# Nanobody mutations against a cyanobacterial helix-turn-helix protein

The target is a helix-turn-helix protein from Cyanobacteriota.

Target sequence: MGKAGQALKKVLETYEISQNQLAVIMQTARSNVHRWINETRDPTAEAVLEIRDGLERINPNAAKDFIKLYLGDSVEEY

Starting nanobody, numbered sequentially along the chain: QVQLVESGGGLVQPGGSLRLSCAASGITSDSYVAGWYRQAPGKQRELVARSYGEDITKYADSVKGRFTISRDNDKSTVYLQMNSLKPEDTAVYYCNIRLLDFRRVRIIDSWGQGTQVTVSS

Modelled complex:
């Protein structure tokens, strides 16, 4: 499971979004969402943006958390 | 560590109103999912209302139009406004908050200890 796939999995669980719900909103095959979450290869950079956009249409907080978790090197700050 | 303290329960006559509060500590983000659940004697705990943020909400059919979940992010507090209360609303009400811990990449799912609501003459 790659870093973006891991982030997506956590966000879907946190916000109670199903893989099918996301796939429908993104107009992509359900198997693509399953592959992103369960395989070792991460989505392409373009697919990451499409995932964010799909999450945004469902819940803007989910999209924000996905990007923050994926890029999350700055979660603590002094 | 997220800690939740419910308040606002009590005894009220049918048709009355109550406002439940859930004060949360240890929350560092506005991106959390909150909910109110209830459990009547001899029954299983059931969802009453859930707030996913961004005014995205879900309600049990039995409370739609009477109950409203809301939040004040400045105070890290979640509310349940209960209007037109009925005897069947009598239960212990529990607050639940779910959020991501970005440092540890894990889900935190926290519950309060509950507050009693009793609707009777």
């Amino acid at each position: 499971m790659g870093k973006a796939g891991q982030a997506l999995k956590k966000v879907l669980e946190t916000y109670e979004i199903s893989q099918n719900q996301l796939a429908v909103i993104m107009q992509t095959a359900r198997s693509n969402v399953h592959r992103w979450i369960n395989e070792t290869r991460d989505p392409t950079a373009e697919a990451v943006l499409e995932i964010r956009d799909g999450l945004e249409r469902i819940n803007p907080n989910a999209a924000k958390d996905f990007i923050k978790l994926y890029l999350g090197d700055s979660v603590e700050e002094y | 560590q997220v800690q939740l303290v419910e308040s606002g329960g009590g005894l009220v006559q049918p048709g009355g109103s109550l406002r439940l509060s859930c004060a949360a500590s240890g929350i560092t983000s506005d991106s959390y999912v909150a909910g109110w659940y209830r459990q009547a004697p001899g029954k299983q705990r059931e969802l009453v209302a859930r707030s996913y943020g961004e005014d995205i909400t879900k309600y049990a059919d039995s409370v739609k139009g009477r109950f409203t979940i809301s939040r004040d992010n400045d105070k890290s507090t979640v509310y349940l406004q209960m209007n037109s209360l009925k005897p069947e609303d009598t239960a212990v009400y529990y607050c639940n908050i779910r959020l991501l811990d970005f440092r540890r990449v894990r889900i935190i799912d926290s519950w309060g200890q509950g507050t009693q609501v009793t609707v009777s003459s």

All structures and outcomes here come from computed predictions of the interface, not from measurements.

## Step 1: Y52W and R103M

The binder's Tyr52, in CDR2, packs against target Tyr15 and Glu16, hydrogen-bonds to Glu16 and makes a backbone hydrogen bond to Asn59. Arg103, in CDR3, has no consistent contact. With both replaced, predicted affinity is essentially unchanged, and the starting design remains the incumbent. Trp52 keeps the hydrogen bonds but loses the packing, and Met103 stays unengaged. The larger ring seems tolerated without adding anything.

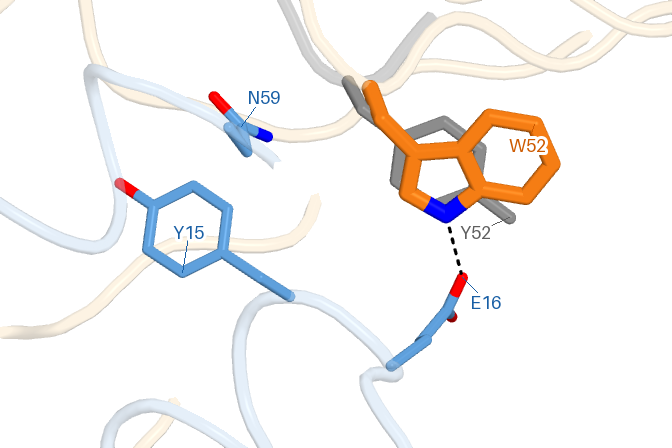
Y52W beside target Tyr15, Glu16 and Asn59, with the old side chain gray, the new one orange and target residues blue. Each close-up shows one of several predicted models, with close polar atoms joined by dashes; only those that persist from model to model count as bonds in the text.

## Step 2: Y52R and R98L

Tyr52 is replaced together with CDR3's Arg98, which forms a salt bridge with target Glu16, touches Thr14 and hydrogen-bonds to the Glu13 backbone. The variant is expected to be a much weaker binder and is dropped. It cannot be placed reliably on the target. Disturbing two partners of Glu16 at once is a plausible cause.

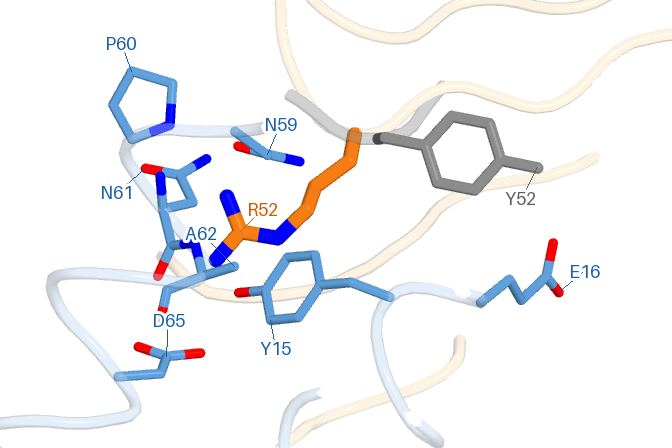
Y52R, overlaid on the incumbent's pose, near target Tyr15, Glu16 and Asn59.

## Step 3: D30F and E54F

Asp30 in CDR1 only grazes target Asn61, while Glu54 in CDR2 rests against Pro60. Phenylalanine at both positions makes no real difference to predicted affinity, so the incumbent stands. Phe30 still only grazes Asn61, and Phe54 covers both Pro60 and Asn61. This largely polar patch apparently offers little reward for aromatic rings.

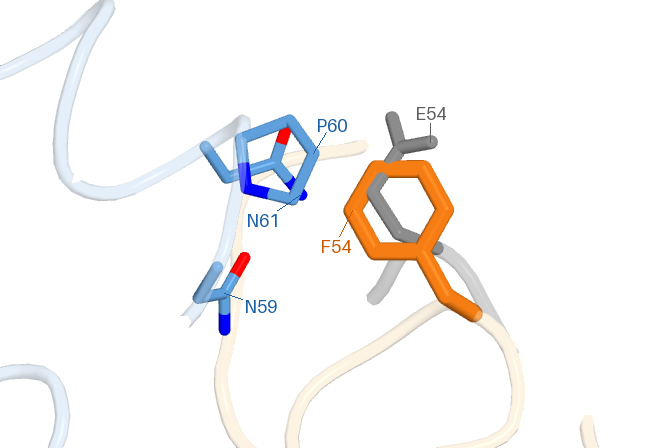
E54F beside target Asn59, Pro60 and Asn61.

## Step 4: S31Q and F102Y

CDR1's Ser31 touches target Asn61, and CDR3's Phe102 lies against Asp65, Lys68 and Leu69. Together the mutations are expected to help, and the variant becomes the incumbent. Gln31 adds contact with Lys64 and a hydrogen bond to the Asn61 backbone. Tyr102 preserves the ring's packing and hydrogen-bonds to Asp65, while binder Val33 gains contact with target Thr14. Adding polar bonds without sacrificing packing may explain the gain, though neither mutation is isolated.

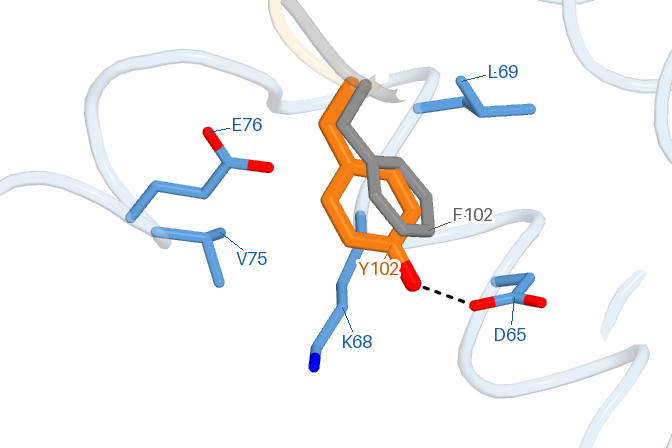
F102Y near target Asp65, Lys68 and Leu69.

## Step 5: R50K and L100Q

Arg50 in CDR2 forms a salt bridge with target Glu16. Leu100 in CDR3 sits among target Lys10, Thr14, Asp65 and Leu69. Predicted affinity is far lower for the double mutant, which is discarded. No dependable binding mode emerges. Since lysine preserves the charge at position 50, suspicion falls more on the flexible, polar glutamine, which may fill the Leu100 site poorly.

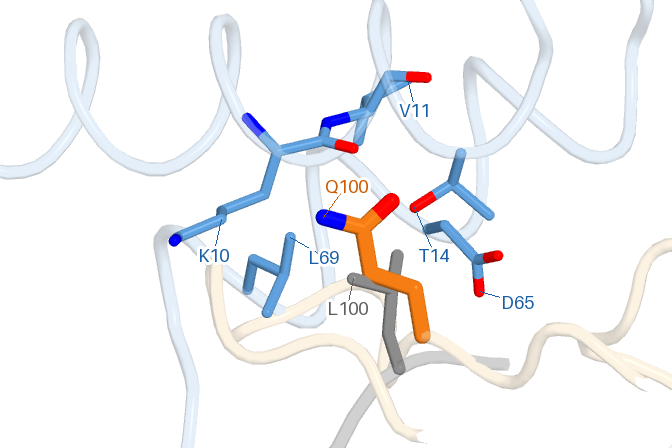
L100Q, overlaid on the incumbent's pose, among target Lys10, Val11, Thr14, Asp65 and Leu69.

## Step 6: Y102L, V105I and I107Y

In CDR3, Tyr102 engages target Asp65, Lys68 and Leu69, Val105 touches Gln6 and Leu69, and Ile107 lies against Lys10 and Glu13. The combination is expected to hurt and is not kept. Leu102 retains only Lys68, and Ile105 meets Leu69 and Gly72. Tyr107 reaches Lys10, Thr14, Asp65 and Leu69, taking over the hydrogen bond to Asp65. Binder Lys58 pairs with target Glu16, but Arg98 loses its salt bridge and hydrogen bond. The new contacts seem to come at the expense of better ones.

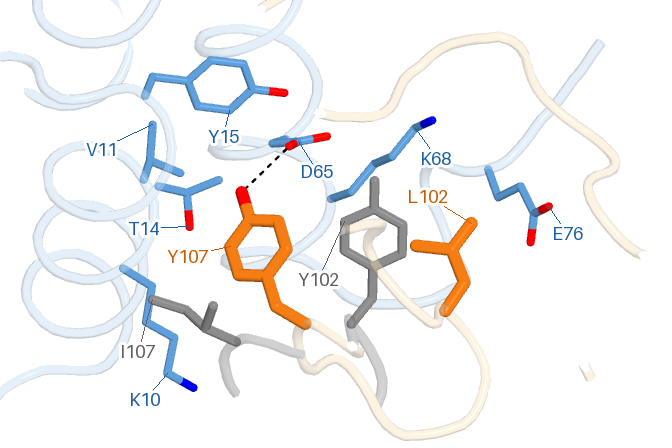
I107Y and Y102L near target Lys10, Thr14, Asp65 and Lys68.

## Step 7: I56E, R106N and I107T

Ile56 in CDR2 packs against target Asn59, Arg106 in CDR3 brushes Lys10, and Ile107 contacts Lys10 and Glu13. A much weaker binder is expected, and the incumbent stays. Glu56 merely skims target Ile58, Asn106 remains marginal, and Thr107 shifts to Thr14, forming a hydrogen bond. That bond probably cannot repay the lost packing of the isoleucines.

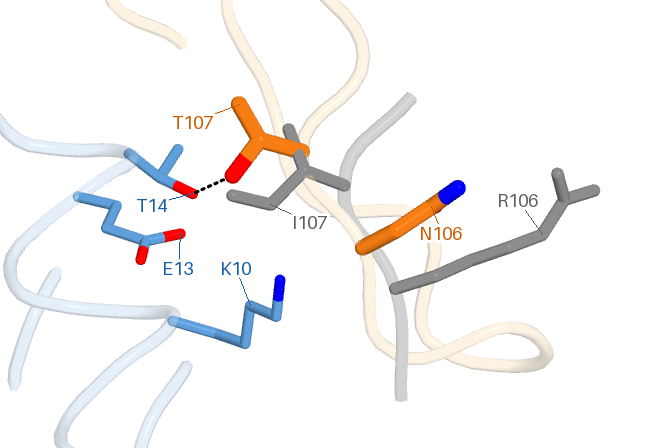
I107T and R106N beside target Lys10, Glu13 and Thr14.

## Step 8: Q31T and G53N

Binder Gln31 contacts target Asn61 and Lys64 and hydrogen-bonds to the Asn61 backbone. Gly53 in CDR2 hardly reaches Asn59 and Asn61. Predicted affinity is higher, and both mutations join Tyr102 in the new incumbent. Thr31 keeps the packing and trades the Asn61 bond for hydrogen bonds to Asp65 and, through the backbone, Tyr15. Asn53 hydrogen-bonds to Asn59, and binder Arg98 gains a bond to the target's Thr14 backbone. Short polar side chains appear well matched to this surface, although the credit cannot be divided.

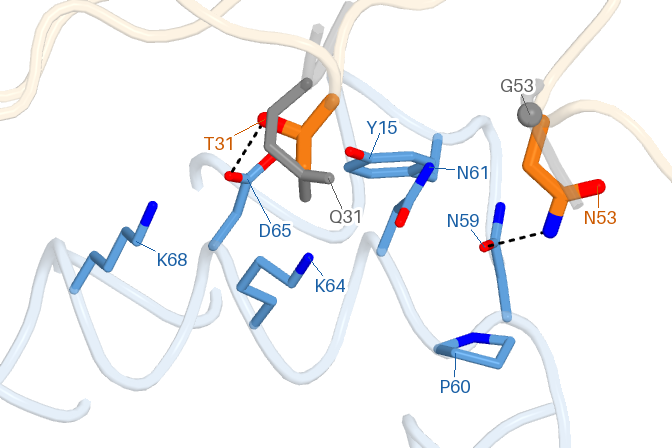
Q31T and G53N near target Tyr15, Asn59, Asn61, Lys64 and Asp65.

## Step 9: D30N and R50S

Binder Asp30 lightly touches target Asn61 and Lys64, while Arg50 holds its salt bridge with Glu16. The pair is expected to neither help nor hurt, and is not adopted. Asn30 stays peripheral, Ser50 makes no lasting contact, and binder Arg98 shifts toward Glu16. The Arg50 salt bridge thus looks dispensable, perhaps because Arg98 already balances that charge.

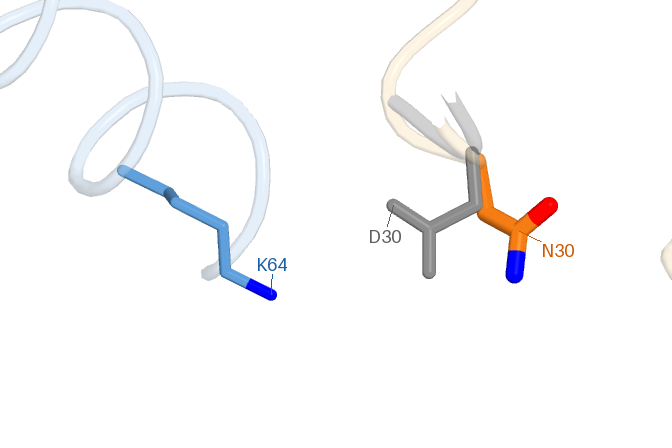
D30N beside target Lys64.

## Step 10: R50I, L100H and Y102F

Binder Arg50 pairs with target Glu16, and Leu100 packs among Lys10, Thr14, Asp65 and Leu69. Tyr102 lies on Asp65, Lys68 and Leu69 and hydrogen-bonds to Asp65. This variant is expected to be a stronger binder and takes over as incumbent.

His100 keeps the leucine's contacts, adds Val11, and hydrogen-bonds to Thr14, Asp65 and the Lys10 backbone. Phe102 retains its packing without the hydroxyl bond, and Ile50 scarcely reaches Glu16. Histidine is the likeliest contributor, since a ring with polar nitrogens suits a site of mixed character, but it is not tested alone.

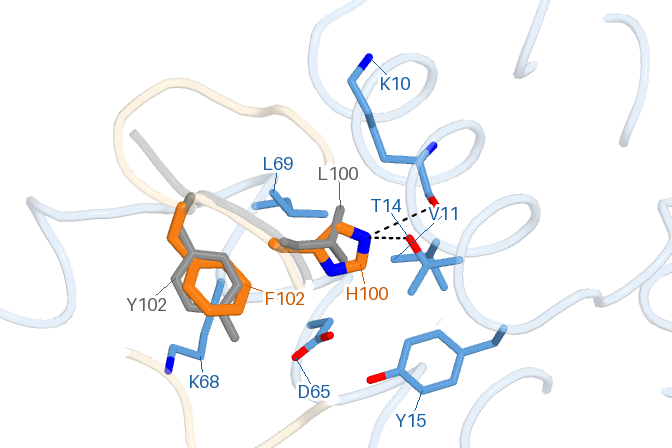
L100H and Y102F among target Lys10, Val11, Thr14, Asp65, Lys68 and Leu69.

## Step 11: I56N and H100Q

Binder Ile56 rests on target Asn59, and His100 both packs and hydrogen-bonds between the helices carrying Thr14 and Asp65. Predicted affinity is much lower with the two amides, so neither is retained. Asn56 makes only glancing contact. Gln100 still bonds to Thr14 and the Lys10 backbone, but loses the Asp65 bond and the packing on Lys10, Val11 and Thr14. As in step 5, glutamine may fill this site poorly, though losing Ile56 could matter as much.

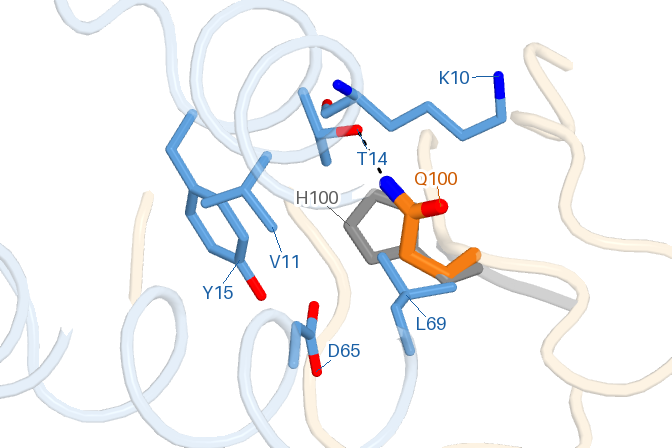
H100Q among target Lys10, Val11, Thr14, Asp65 and Leu69.

## Step 12: V33P and Y52L

Val33 in CDR1 touches target Thr14 and Tyr15, while Tyr52 engages Tyr15, Glu16 and Asn59. These mutations are expected to hurt, leaving the incumbent in place. Pro33 keeps the valine's contacts. Leu52 holds on to Tyr15 and the backbone bond to Asn59 but gives up Glu16. Binder Lys58 pairs with that glutamate instead, and His100 loses its packing on target Lys10. Either the missing aromatic hydrogen-bond donor or proline's backbone constraint could be responsible.

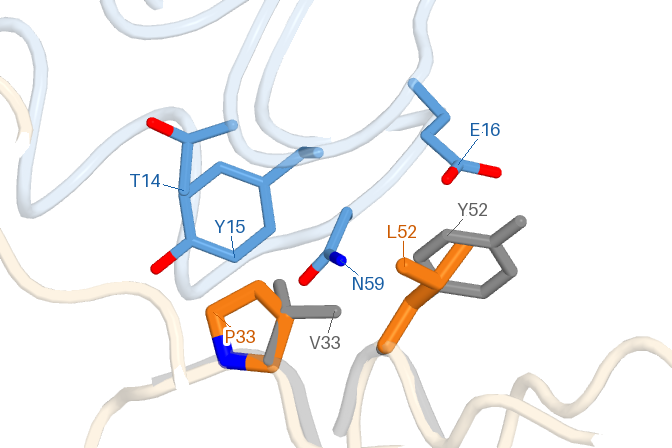
Y52L and V33P near target Thr14, Tyr15, Glu16 and Asn59.

## Step 13: T31D and R103W

In the incumbent, Thr31 touches target Asn61 and hydrogen-bonds to Asp65, and Arg103 now forms a salt bridge with Asp73. The result is expected to be a far weaker binder and is set aside. Its position on the target is uncertain. Electrostatics offers a likely reason: Asp31 would put a negative charge beside Asp65, and Trp103 cannot replace the salt bridge.

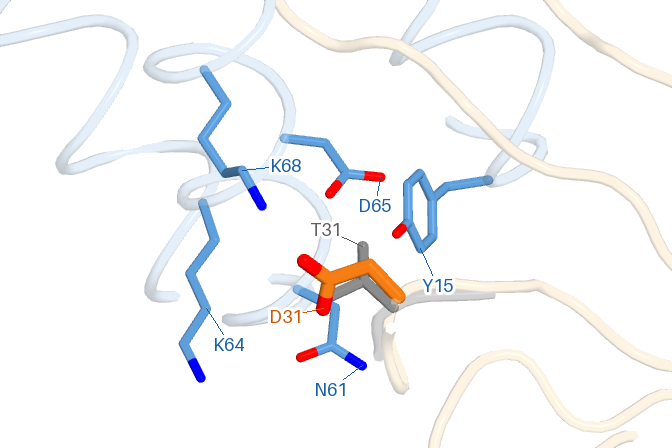
T31D, overlaid on the incumbent's pose, near target Asn61, Lys64 and Asp65.

## Step 14: Y52V and I56R

Both binder residues meet target Asn59, Ile56 by packing and Tyr52 through a backbone hydrogen bond. Tyr52 also contacts Tyr15 and Glu16. Predicted affinity falls sharply, and the incumbent is unchanged. The variant has no trustworthy pose. Valine cannot supply the tyrosine's side-chain hydrogen bond, and a long, charged arginine may be a poor substitute for compact isoleucine.

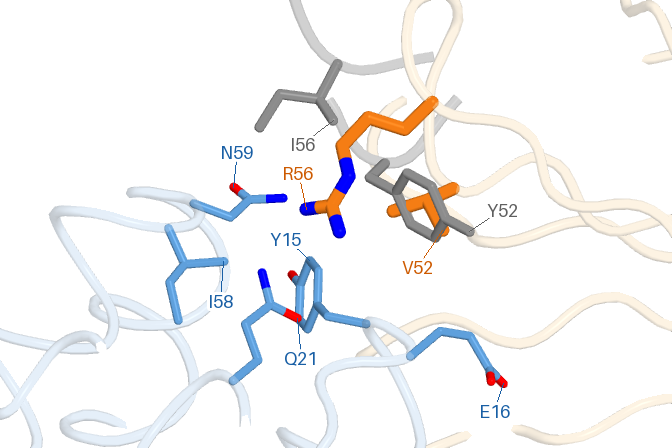
Y52V and I56R near target Tyr15, Glu16, Ile58 and Asn59.

## Step 15: V33L, I56V and V105F

Binder Val33 contacts target Thr14 and Tyr15, Ile56 contacts Asn59, and Val105 contacts Leu69. Although all three positions remain hydrophobic, the change is expected to hurt greatly and is rejected. No convincing complex is obtained, so contacts cannot identify the cause. Side-chain size and shape may matter here as much as hydrophobicity.

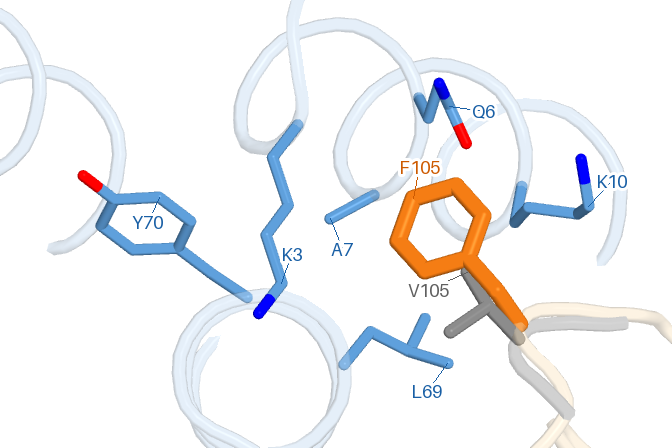
V105F, overlaid on the incumbent's pose, near target Gln6, Lys10 and Leu69.

## Step 16: T31S, I56S and I107P

Binder Thr31 engages target Asn61 and Asp65, Ile56 lies on Asn59, and Ile107 on Lys10 and Glu13. With much lower predicted affinity, the variant does not displace the incumbent. Its binding mode is unresolved. Serine at position 31 is compatible with the starting complex, so losing both isoleucines, as in step 7, is the more likely problem.

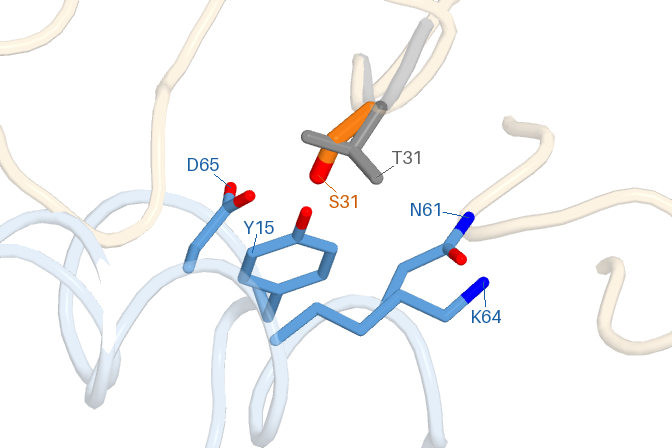
T31S, overlaid on the incumbent's pose, near target Tyr15, Asn61, Lys64 and Asp65.

## Step 17: I50Q, Y52V and H100L

Binder Ile50 is only marginally in contact with target Glu16. Tyr52 hydrogen-bonds to that residue, and His100 to Thr14, Asp65 and the Lys10 backbone. The mutations are expected to hurt severely, and none is carried forward. No reliable pose is found. Leu100 is accommodated in earlier incumbents, so reverting it probably does not explain the whole loss. Val52, shared with step 14, is a further suspect.

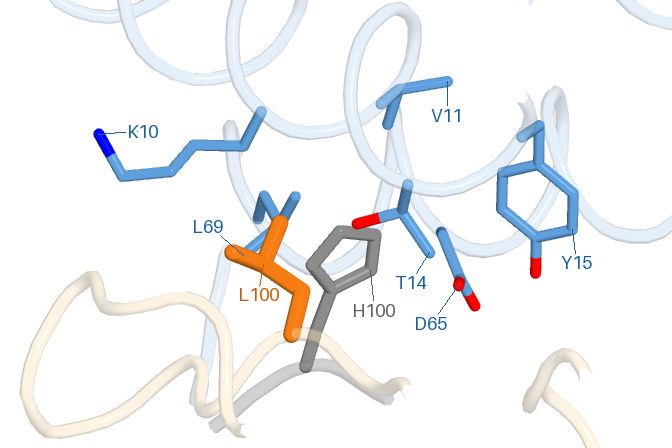
H100L, overlaid on the incumbent's pose, among target Lys10, Val11, Thr14, Asp65 and Leu69.

## Step 18: V33P and V105I

Binder Val33 packs against target Thr14 and Tyr15, and Val105 against Leu69. Predicted affinity is far lower, and the incumbent holds. Pro33 again keeps its contacts, while Ile105 leaves Leu69 for Lys3 and Gln6. Binder His100 loses its packing on target Lys10, as in step 12. Proline may subtly alter how the loops sit, but the contacts do not fully explain so large a drop.

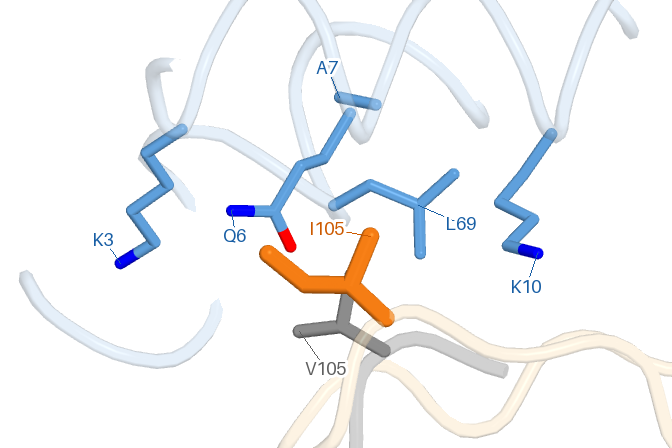
V105I near target Lys3, Gln6, Lys10 and Leu69.

## The final design and what the target favors

The best design comes from step 10 and is expected to be a much stronger binder than the start, with a confidently modelled interface. Its net mutations are S31T, R50I, G53N and L100H.

Final sequence: QVQLVESGGGLVQPGGSLRLSCAASGITSDTYVAGWYRQAPGKQRELVAISYNEDITKYADSVKGRFTISRDNDKSTVYLQMNSLKPEDTAVYYCNIRLHDFRRVRIIDSWGQGTQVTVSS

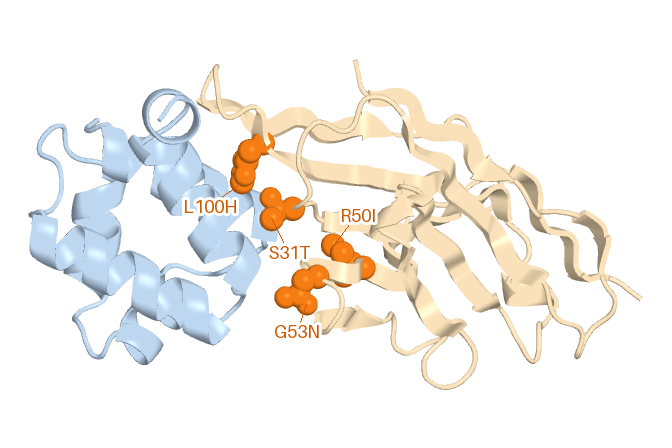
The final complex, with the target pale blue, the binder pale orange and side chains that differ from the start as orange spheres.

Because every step combines mutations, the preferences at single positions are inferred. At the center, the predictions favor histidine at binder position 100, packing and hydrogen-bonding between target Thr14 and Asp65, with an aromatic ring at 102 against Lys68 and Leu69. They favor an aromatic hydrogen-bond donor at 52 and arginine at 98 for target Glu16, while Arg103 pairs with target Asp73. Short, neutral polar residues suit binder positions 31 and 53, facing target Asp65 and Asn59.

Around these, the predictions favor keeping the binder's Val33, Ile56, Val105 and Ile107, since every variant altering any of them is expected to bind more weakly. Positions 30, 50 and 54 appear more tolerant. The changes to avoid are glutamine at 100, a negative charge at 31, proline at 33, a non-aromatic residue at 52, and polar replacements that give up the isoleucines' packing.